# Ranked variants of an antibody Fv against a DUF2835 domain-containing protein

The starting design was a 227-residue antibody Fv, modelled with both chains against a largely basic face of a DUF2835 domain-containing protein from Gammaproteobacteria. All structures and binding changes were predicted computationally, not measured in the laboratory.

Target: MLNEVRFGLRISAEEYLRYYRGQARDALVTATDGRKVRFPAAALRRHVTREGISGFFVLRYDNRGKFHSLEREA

Starting design: VH: QVQLVQSGAEVKKPGASVKVSCKASGYTFTDYFYHWVRQAPGQGLEWMGYINADDGDTKYNEKFKGKATMTSDTSASTAYMELSSLRSDDTAVYYCAREGESVTRYEDYWGQGTTVTVSS VL: DIVMTQSPSTLSASVGDRVTITCKASQSVRDWLAWYQQKPGKAPKLLISDADTLQSGVPSRFSGSGSGTEFTLTISSLQPDDFATYFCQQSLLVPYTFGQGTKLEIK

Folding the sequences together gives this model.
Amino acid sequence: MLNEVRFGLRISAEEYLRYYRGQARDALVTATDGRKVRFPAAALRRHVTREGISGFFVLRYDNRGKFHSLEREA
Amino acid sequence: QVQLVQSGAEVKKPGASVKVSCKASGYTFTDYFYHWVRQAPGQGLEWMGYINADDGDTKYNEKFKGKATMTSDTSASTAYMELSSLRSDDTAVYYCAREGESVTRYEDYWGQGTTVTVSS
Amino acid sequence: DIVMTQSPSTLSASVGDRVTITCKASQSVRDWLAWYQQKPGKAPKLLISDADTLQSGVPSRFSGSGSGTEFTLTISSLQPDDFATYFCQQSLLVPYTFGQGTKLEIK
Repeated sequence: MLNEVRFGLRISAEEYLRYYRGQARDALVTATDGRKVRFPAAALRRHVTREGISGFFVLRYDNRGKFHSLEREA
Repeated sequence: QVQLVQSGAEVKKPGASVKVSCKASGYTFTDYFYHWVRQAPGQGLEWMGYINADDGDTKYNEKFKGKATMTSDTSASTAYMELSSLRSDDTAVYYCAREGESVTRYEDYWGQGTTVTVSS
Repeated sequence: DIVMTQSPSTLSASVGDRVTITCKASQSVRDWLAWYQQKPGKAPKLLISDADTLQSGVPSRFSGSGSGTEFTLTISSLQPDDFATYFCQQSLLVPYTFGQGTKLEIK
């Protein structure tokens, strides 16, 4: 059974290249419910465009808190 | 029930090697990263590196490359750190600590520490 | 390496006092900042992760704040059990450096 947490992302293309590609192991975001959550930075890669990453996302994880998926919702 | 138990104190002469163990219990060993942190007598904390127990991937503080080698044995649920070519300034307490893959919070479990004394 | 500088290095205070410890980073670490408490002969104990997230079992008199380059740990009403050494640590970029520590002593 998967749990969900939701957050908005706004990461410029410059910030992604400088920081999230190759240097950072994890990303740290603040969810809509106020919780700070971590997930593998590699999960951002498939959401990158030439304008960076912008949108509303759902993070799914198992009952032990292990990362499962990061998907765009809007 | 989560527990990290480290091997006992060691006294070594300069030039020797030592291998410190960190045995995990109460959870699935391979789901986590394991960090090593040292503390010289009367000094602060110094991060040495980590190992991902799932695939064996490591990241070292550059200061300890060539000095420390981190490994793990999944069948024994144990992380290891070997220190080579020991010098007196390697005298310290060495801690292992588990990093979780929790997406909602970061859990912190530390071993009790292993004292390594290097003296002639 | 990101240098973490704590102030003060030593703090003398009385039970019941409000105390604040500051940690400054040489470059932004965003929210990747933890606070640890350590008593003599013991492993460090995580108090606060991600700048302001109080860990389970840690008394609510502890709080963290800050983001980027400046962070504070606050103890709202000091208790006898709180006399210890406190460390901040950034975990944004390898090596995950600690501050030099702040020793909190009884006045």

Numbering is sequential along each chain. In CDR-H3, heavy-chain Val103 formed backbone hydrogen bonds with target Arg38 and Gly65 and rested against target Leu59 and Tyr61. Salt bridges joined heavy-chain Asp31 to target Arg64 and Lys66, heavy-chain Glu99 to target Arg25, and light-chain aspartates to target Lys36 and Arg38. Each candidate was built on the best design so far, called the working design, and compared with it.

## 1. Heavy-chain p.Gly100Arg / light-chain p.Gln27Phe

The p.Gly100Arg/p.Gln27Phe variant was predicted to engage the target more strongly than the starting design did. Neither original residue had a steady contact. Heavy-chain Arg100 hydrogen-bonded to the backbone of target Arg64 despite their like charges, and light-chain Phe27 lay against target Tyr19, while heavy-chain Asp31 lost its salt bridge to target Lys66. Either mutation could have supplied the gain, and both entered the working design.

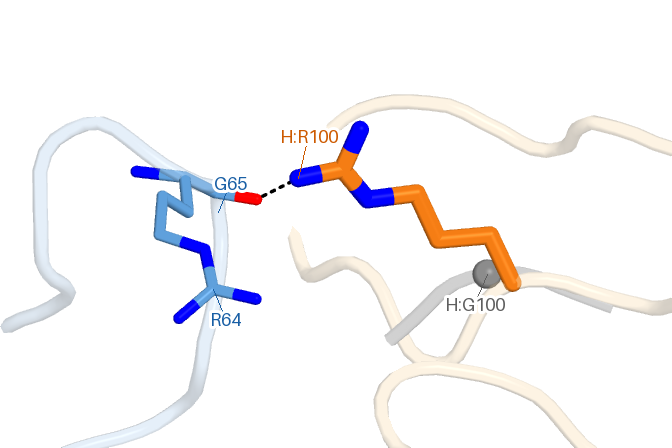
Heavy-chain p.Gly100Arg is shown with the old side chain gray, the new one orange, and target Arg64 and Gly65 blue. Throughout, dashed lines are the polar contacts of just the one model drawn; the text counts only contacts that most of the models share.

## 2. Heavy-chain p.Glu99Tyr

The result for p.Glu99Tyr was a large deterioration in predicted binding. The glutamate had paired with target Arg25, whereas the tyrosine variant could not be placed reliably on the target. Lost charge or added bulk may have been responsible, and the mutation was dropped.

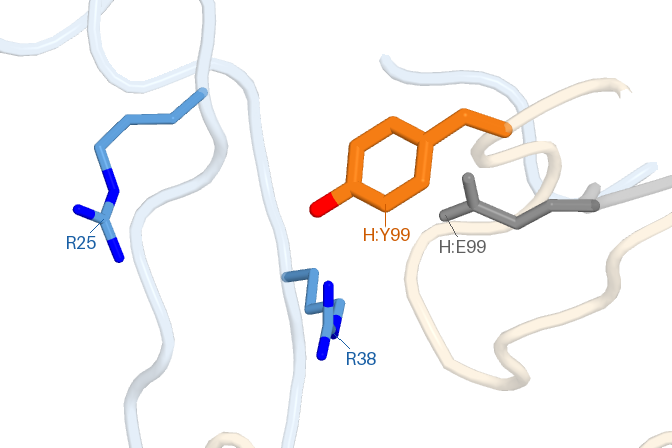
Heavy-chain p.Glu99Tyr is shown with target Arg25 and Arg38.

## 3. Heavy-chain p.Thr104Ile

Put simply, p.Thr104Ile made predicted binding far tighter. Both residues at this CDR-H3 position touched target Tyr61, but the larger, nonpolar isoleucine probably suited the aromatic ring better. The gain came even though heavy-chain Val103 lost contact with target Val37. Heavy-chain Arg100 also lost both its hydrogen bond and its like-charge approach to target Arg64. The mutation was carried forward.

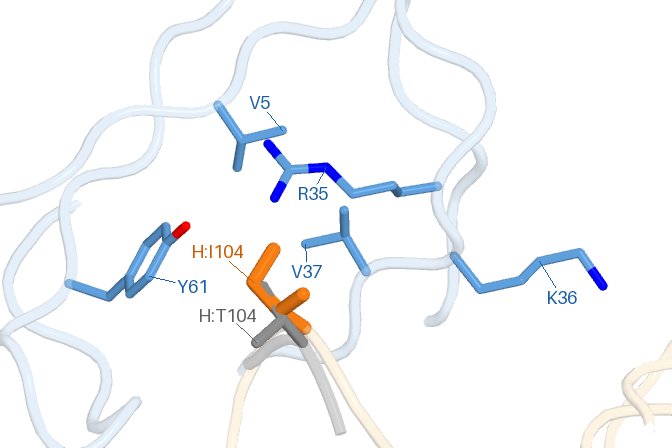
Heavy-chain p.Thr104Ile is shown with target Val5, Arg35, Lys36, Val37 and Tyr61.

## 4. Heavy-chain p.Phe33Tyr/p.Arg105Asp / light-chain p.Phe27Gln

This variant was predicted to engage the target more strongly than the working design did. Heavy-chain residue 33 stayed against target Arg25, and heavy-chain Arg100 regained its bond to target Arg64. Restoring light-chain Gln27 gave up the contact with target Tyr19. Heavy-chain residue 105 had no steady contact in either form, although its charge reversal may have suited the basic surface. The three effects were not separated, and all three mutations were kept.

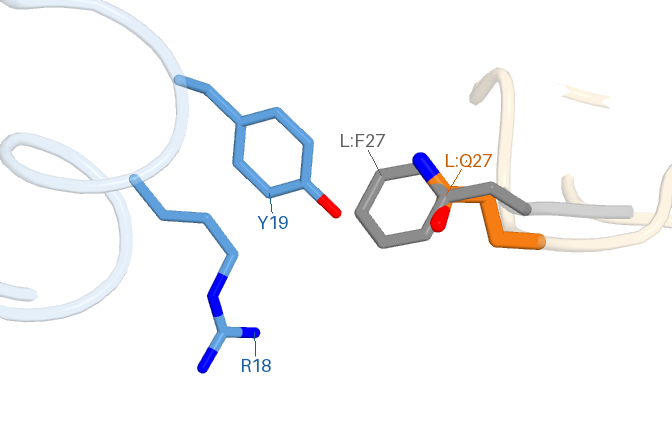
Light-chain p.Phe27Gln is shown with target Arg18 and Tyr19.

## 5. Light-chain p.Trp32Phe

For p.Trp32Phe, predicted binding held steady. In CDR-L1, phenylalanine covered target Asp26, Ala27, Leu28 and Arg38 as tryptophan had, suggesting that the larger ring was unnecessary. Heavy-chain Glu99 lost a salt bridge to target Arg38 at no evident cost. The working design kept tryptophan.

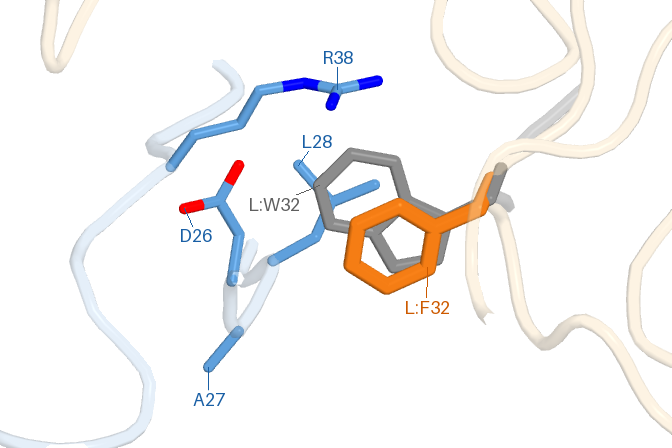
Light-chain p.Trp32Phe is shown with target Asp26, Ala27, Leu28 and Arg38.

## 6. Heavy-chain p.Arg100Leu/p.Glu101Leu / light-chain p.Tyr96Thr

In short, these mutations left modelled binding far weaker and were discarded. Heavy-chain residue 100 lost its hydrogen bond to target Arg64, heavy-chain residue 101 still only grazed the target, and light-chain residue 96 lost its slight contact with target Arg25. Leucines may have been poorly suited to the charged target loop, but no single mutation could be blamed.

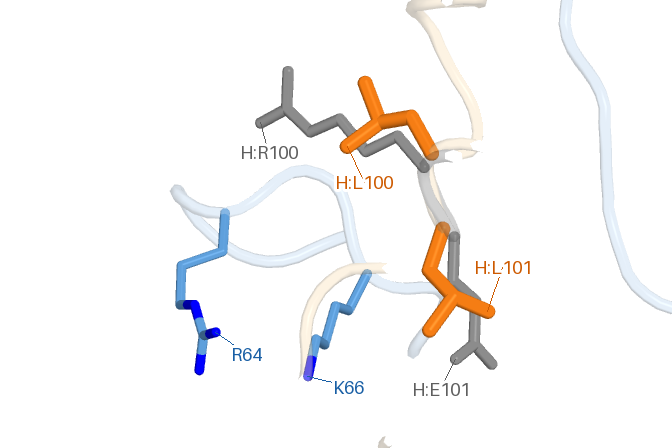
Heavy-chain p.Arg100Leu/p.Glu101Leu is shown with target Arg64 and Lys66.

## 7. Heavy-chain p.Tyr33Phe/p.Tyr50Phe / light-chain p.Leu93Tyr

This variant was predicted to engage the target far less strongly than the working design did, and was set aside. Both heavy-chain rings remained against target Arg25 without their hydroxyls. Light-chain residue 93 kept target Ala24 but exchanged target Tyr19 and Gln23 for Arg18 and Gly22. Either the missing hydroxyls or the shifted CDR-L3 contacts could have mattered.

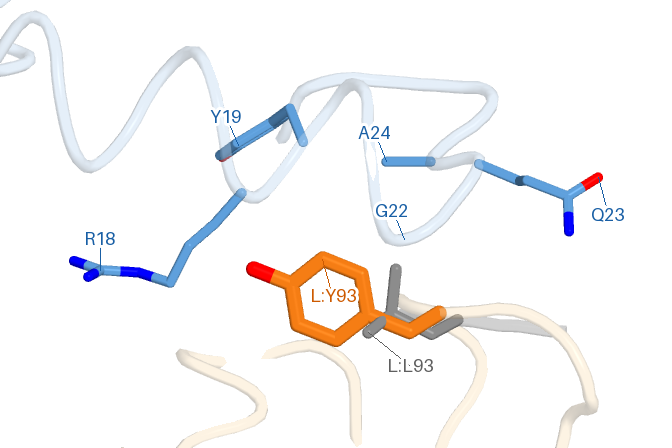
Light-chain p.Leu93Tyr is shown with target Arg18, Tyr19, Gly22, Gln23 and Ala24.

## 8. Heavy-chain p.Val103Trp

The outcome for p.Val103Trp was a steep fall in predicted binding. Tryptophan preserved the backbone hydrogen bonds and reached target Asp26, Phe39 and Pro40, among others, but left target Leu59 and Tyr61. Heavy-chain Arg100 also lost its bond to target Arg64. Broader contact apparently could not replace the fit of a compact side chain in that hydrophobic patch, and valine was retained.

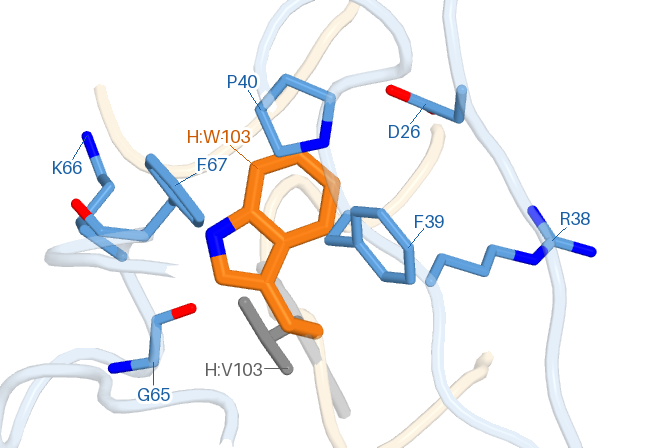
Heavy-chain p.Val103Trp is shown with target Asp26, Arg38 to Pro40, and Gly65 to Phe67.

## 9. Heavy-chain p.Asp31Asn/p.Tyr33Glu

Put simply, this CDR-H1 pair greatly loosened predicted binding and was not kept. Heavy-chain Asn31 offered a hydrogen bond to target Arg64 in place of salt bridges to target Arg64 and Lys66. Heavy-chain Glu33 replaced ring contact with a salt bridge to target Arg25. That new ion pair seemingly did not compensate for what was removed.

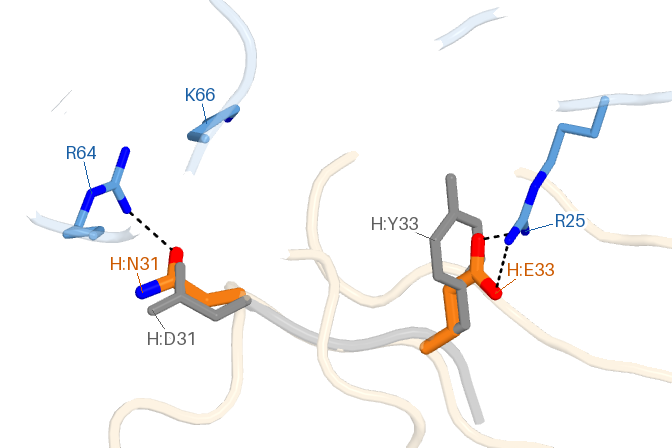
Heavy-chain p.Asp31Asn/p.Tyr33Glu is shown with target Arg25, Arg64 and Lys66.

## 10. Heavy-chain p.Glu99Trp

The p.Glu99Trp variant was predicted to engage the target far less strongly than the working design did. Glutamate had bridged target Arg25 and Arg38, whereas tryptophan found no lasting partner. Heavy-chain Glu101 paired with target Arg25 instead but came near the like-charged target Asp26. As in candidate 2, a bulky neutral ring seemed a poor substitute, and glutamate stayed.

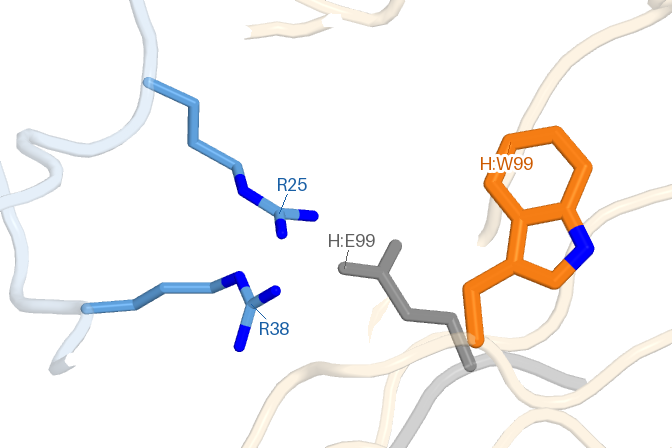
Heavy-chain p.Glu99Trp is shown with target Arg25 and Arg38.

## 11. Heavy-chain p.Glu99Gln / light-chain p.Arg30Gln/p.Asp31Trp

For this combination, computed binding deteriorated sharply. Heavy-chain Gln99 made only a hydrogen bond to target Arg25, and light-chain residue 30 traded a salt bridge with target Glu15 for a hydrogen bond to target Tyr20. Light-chain residue 31 merely brushed target Leu28 in either form. Lost charge pairing was a plausible cause, and the candidate was dropped.

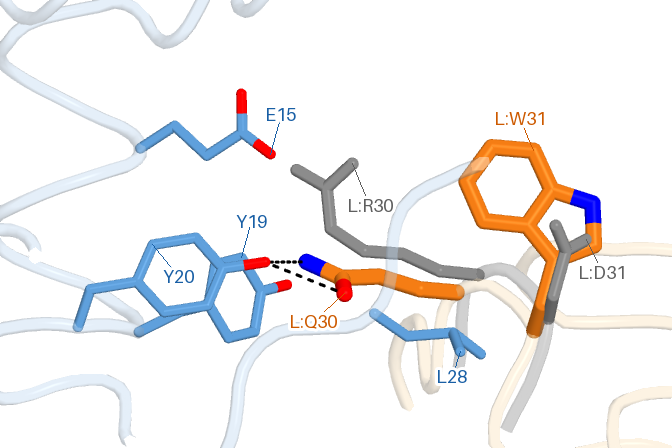
Light-chain p.Arg30Gln/p.Asp31Trp is shown with target Glu15, Tyr19, Tyr20 and Leu28.

## 12. Heavy-chain p.Tyr33Leu / light-chain p.Asp52Ala/p.Thr53Glu

In brief, these mutations made predicted binding much weaker and were rejected. Heavy-chain Leu33 still met target Arg25, but without an aromatic face. Target Lys36 lost its bonds to light-chain residues 50 and 52, while gaining a salt bridge to light-chain Asp31 and closer contact with light-chain residue 53. Changes at either site could have caused the decline.

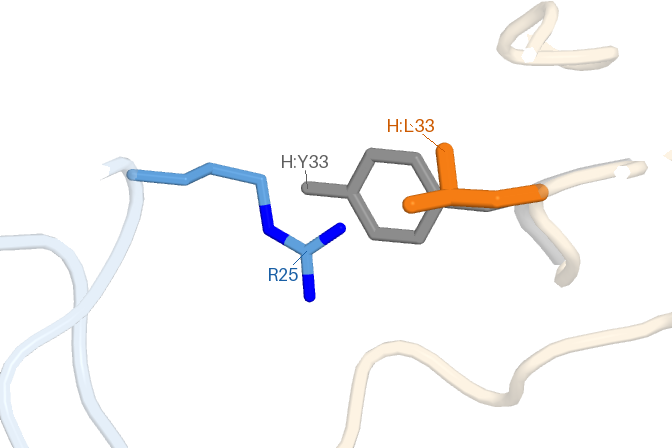
Heavy-chain p.Tyr33Leu is shown with target Arg25.

## 13. Light-chain p.Trp32Val

The p.Trp32Val variant was predicted to engage the target about as strongly as the working design did. Of tryptophan's partners, valine kept only target Leu28, while light-chain Gln27 gained a hydrogen bond to target Arg18. The ring's broad contact thus appeared dispensable, but valine offered no advantage and was not adopted.

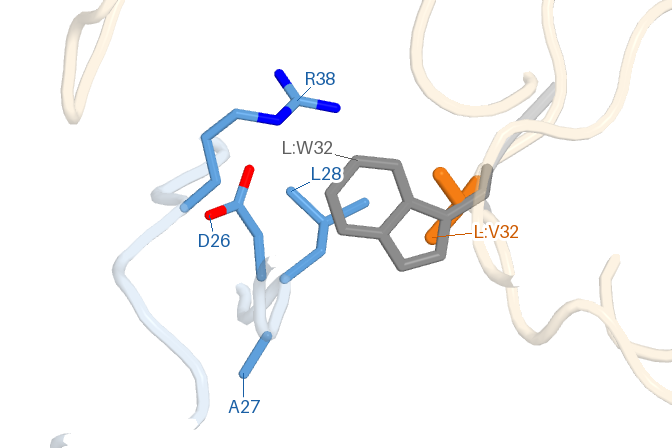
Light-chain p.Trp32Val is shown with target Asp26, Ala27, Leu28 and Arg38.

## 14. Light-chain p.Trp32Tyr

With p.Trp32Tyr, modelled binding was essentially unchanged. Tyrosine covered less of the target but hydrogen-bonded to target Tyr20 and the backbone of target Asp26 and Leu28. Target Arg38 gained a bond to light-chain Ser91 and lost contacts with heavy-chain Glu99 and Tyr106. The position again appeared tolerant, and tryptophan remained.

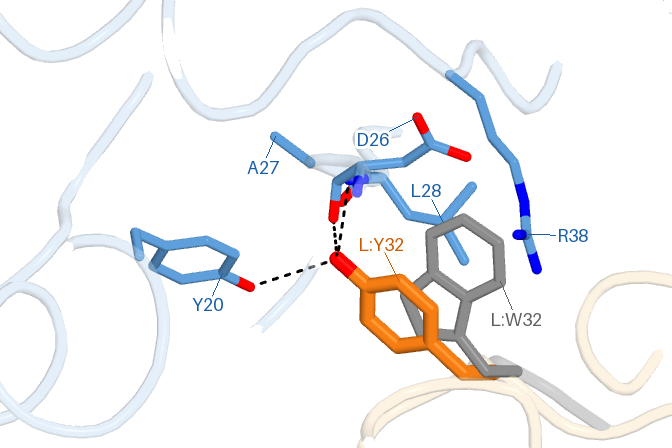
Light-chain p.Trp32Tyr is shown with target Tyr20, Asp26, Ala27, Leu28 and Arg38.

## 15. Heavy-chain p.Asp31Tyr/p.Glu99Ala/p.Val103Tyr

Put simply, these mutations severely weakened predicted binding and were discarded. They removed acids that had paired with target Arg25, Arg38, Arg64 and Lys66, and enlarged the residue facing target Leu59, Tyr61 and Phe67. No dependable arrangement of the complex emerged, so the new contacts were unknown.

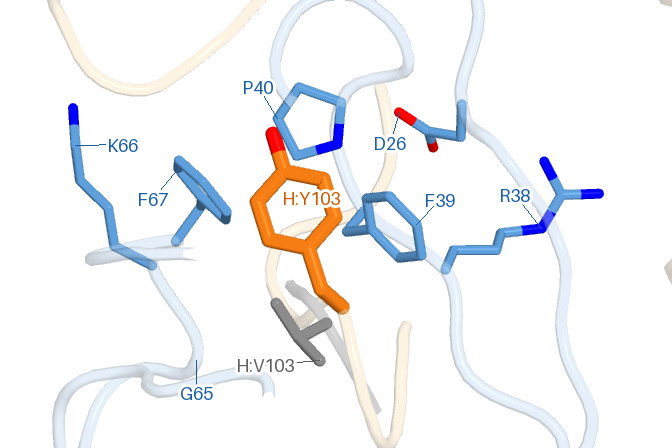
Heavy-chain p.Val103Tyr is shown with target Asp26, Arg38 to Pro40, and Gly65 to Phe67.

## 16. Heavy-chain p.Asp31Gln/p.Glu99Asp

This variant was predicted to engage the target far less strongly than the working design did, and was not kept. Heavy-chain residue 31 lost its salt bridges and only skimmed target Arg64. The shorter heavy-chain Asp99 reached target Arg25 but not Arg38. Because the latter bridge had vanished harmlessly in candidates 5, 13 and 14, its loss alone was an unlikely explanation. The missing charge at heavy-chain 31 or the altered geometry at 99 may have mattered more.

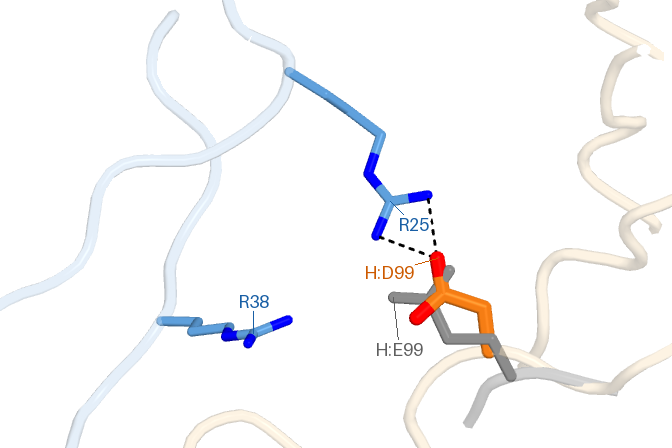
Heavy-chain p.Glu99Asp is shown with target Arg25 and Arg38.

## 17. Heavy-chain p.Tyr33Phe/p.Glu99Tyr

The result for this pair was a large loss of predicted binding, and it was dropped. Both original residues had contacted target Arg25, but the variant's placement was too uncertain to interpret. Heavy-chain p.Glu99Tyr alone had behaved similarly in candidate 2 and could have accounted for the outcome.

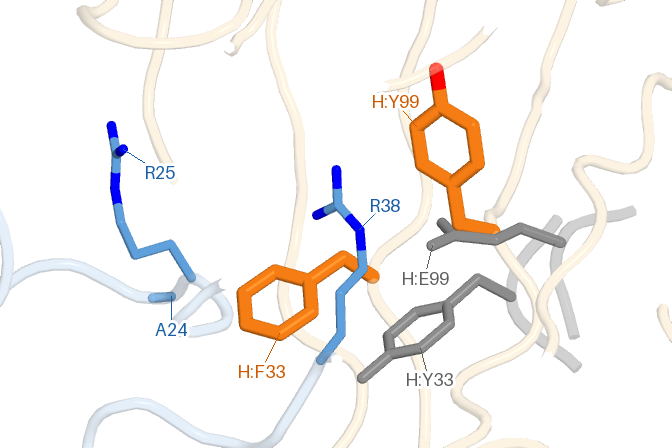
Heavy-chain p.Tyr33Phe/p.Glu99Tyr is shown with target Ala24, Arg25 and Arg38.

## 18. Light-chain p.Tyr96Asp

In short, p.Tyr96Asp made predicted binding less tight and was not retained. The CDR-L3 tyrosine had only grazed target Arg25, and aspartate formed no steady contact despite its complementary charge. These contacts did not readily explain the decline.

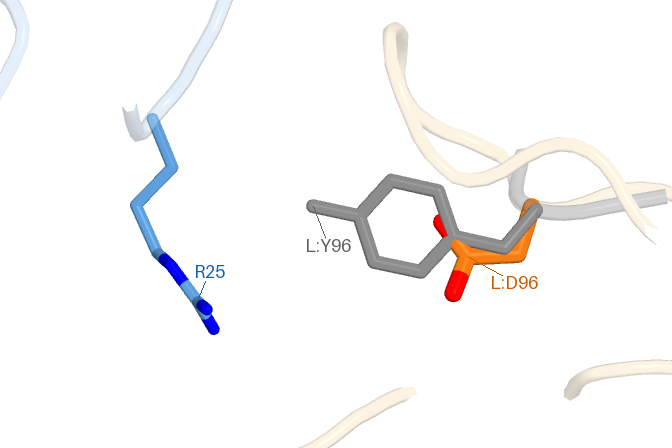
Light-chain p.Tyr96Asp is shown with target Arg25.

## Final design and target preferences

Candidate 4 ranked best overall, with a confidently modelled interface and far stronger predicted binding than the start. It carried heavy-chain p.Phe33Tyr/p.Gly100Arg/p.Thr104Ile/p.Arg105Asp and the original light chain.

Final design: VH: QVQLVQSGAEVKKPGASVKVSCKASGYTFTDYYYHWVRQAPGQGLEWMGYINADDGDTKYNEKFKGKATMTSDTSASTAYMELSSLRSDDTAVYYCARERESVIDYEDYWGQGTTVTVSS VL: DIVMTQSPSTLSASVGDRVTITCKASQSVRDWLAWYQQKPGKAPKLLISDADTLQSGVPSRFSGSGSGTEFTLTISSLQPDDFATYFCQQSLLVPYTFGQGTKLEIK

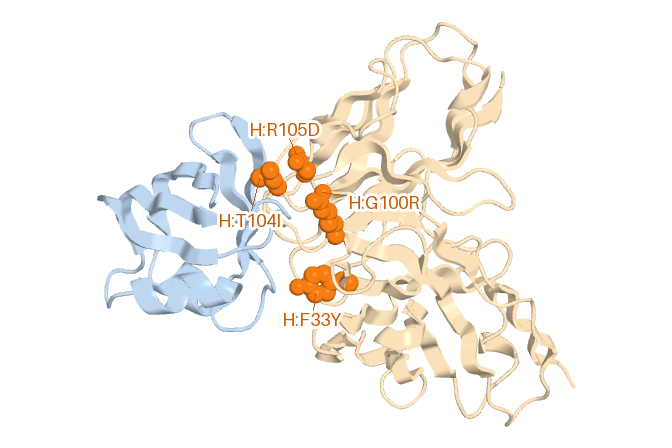
The final complex is shown with the target pale blue, the binder pale orange, and side chains differing from the start as orange spheres.

The predictions favored branched hydrophobic residues in CDR-H3: heavy-chain Val103 against target Leu59, Tyr61 and Phe67, and heavy-chain Ile104 against target Tyr61. They also favored acids facing the target's basic residues, most clearly heavy-chain Glu99 near target Arg25. Support for heavy-chain Asp31, Tyr33, Tyr50, Arg100 and Asp105, and for light-chain Arg30, Asp52 and Leu93, came only from combined mutations. Light-chain position 32 accepted tryptophan, phenylalanine, tyrosine or valine about equally.

The predictions disfavored bulky aromatics at heavy-chain 99 or 103, aspartate at light-chain 96, and combinations that removed the acids paired with the target's arginines and lysines.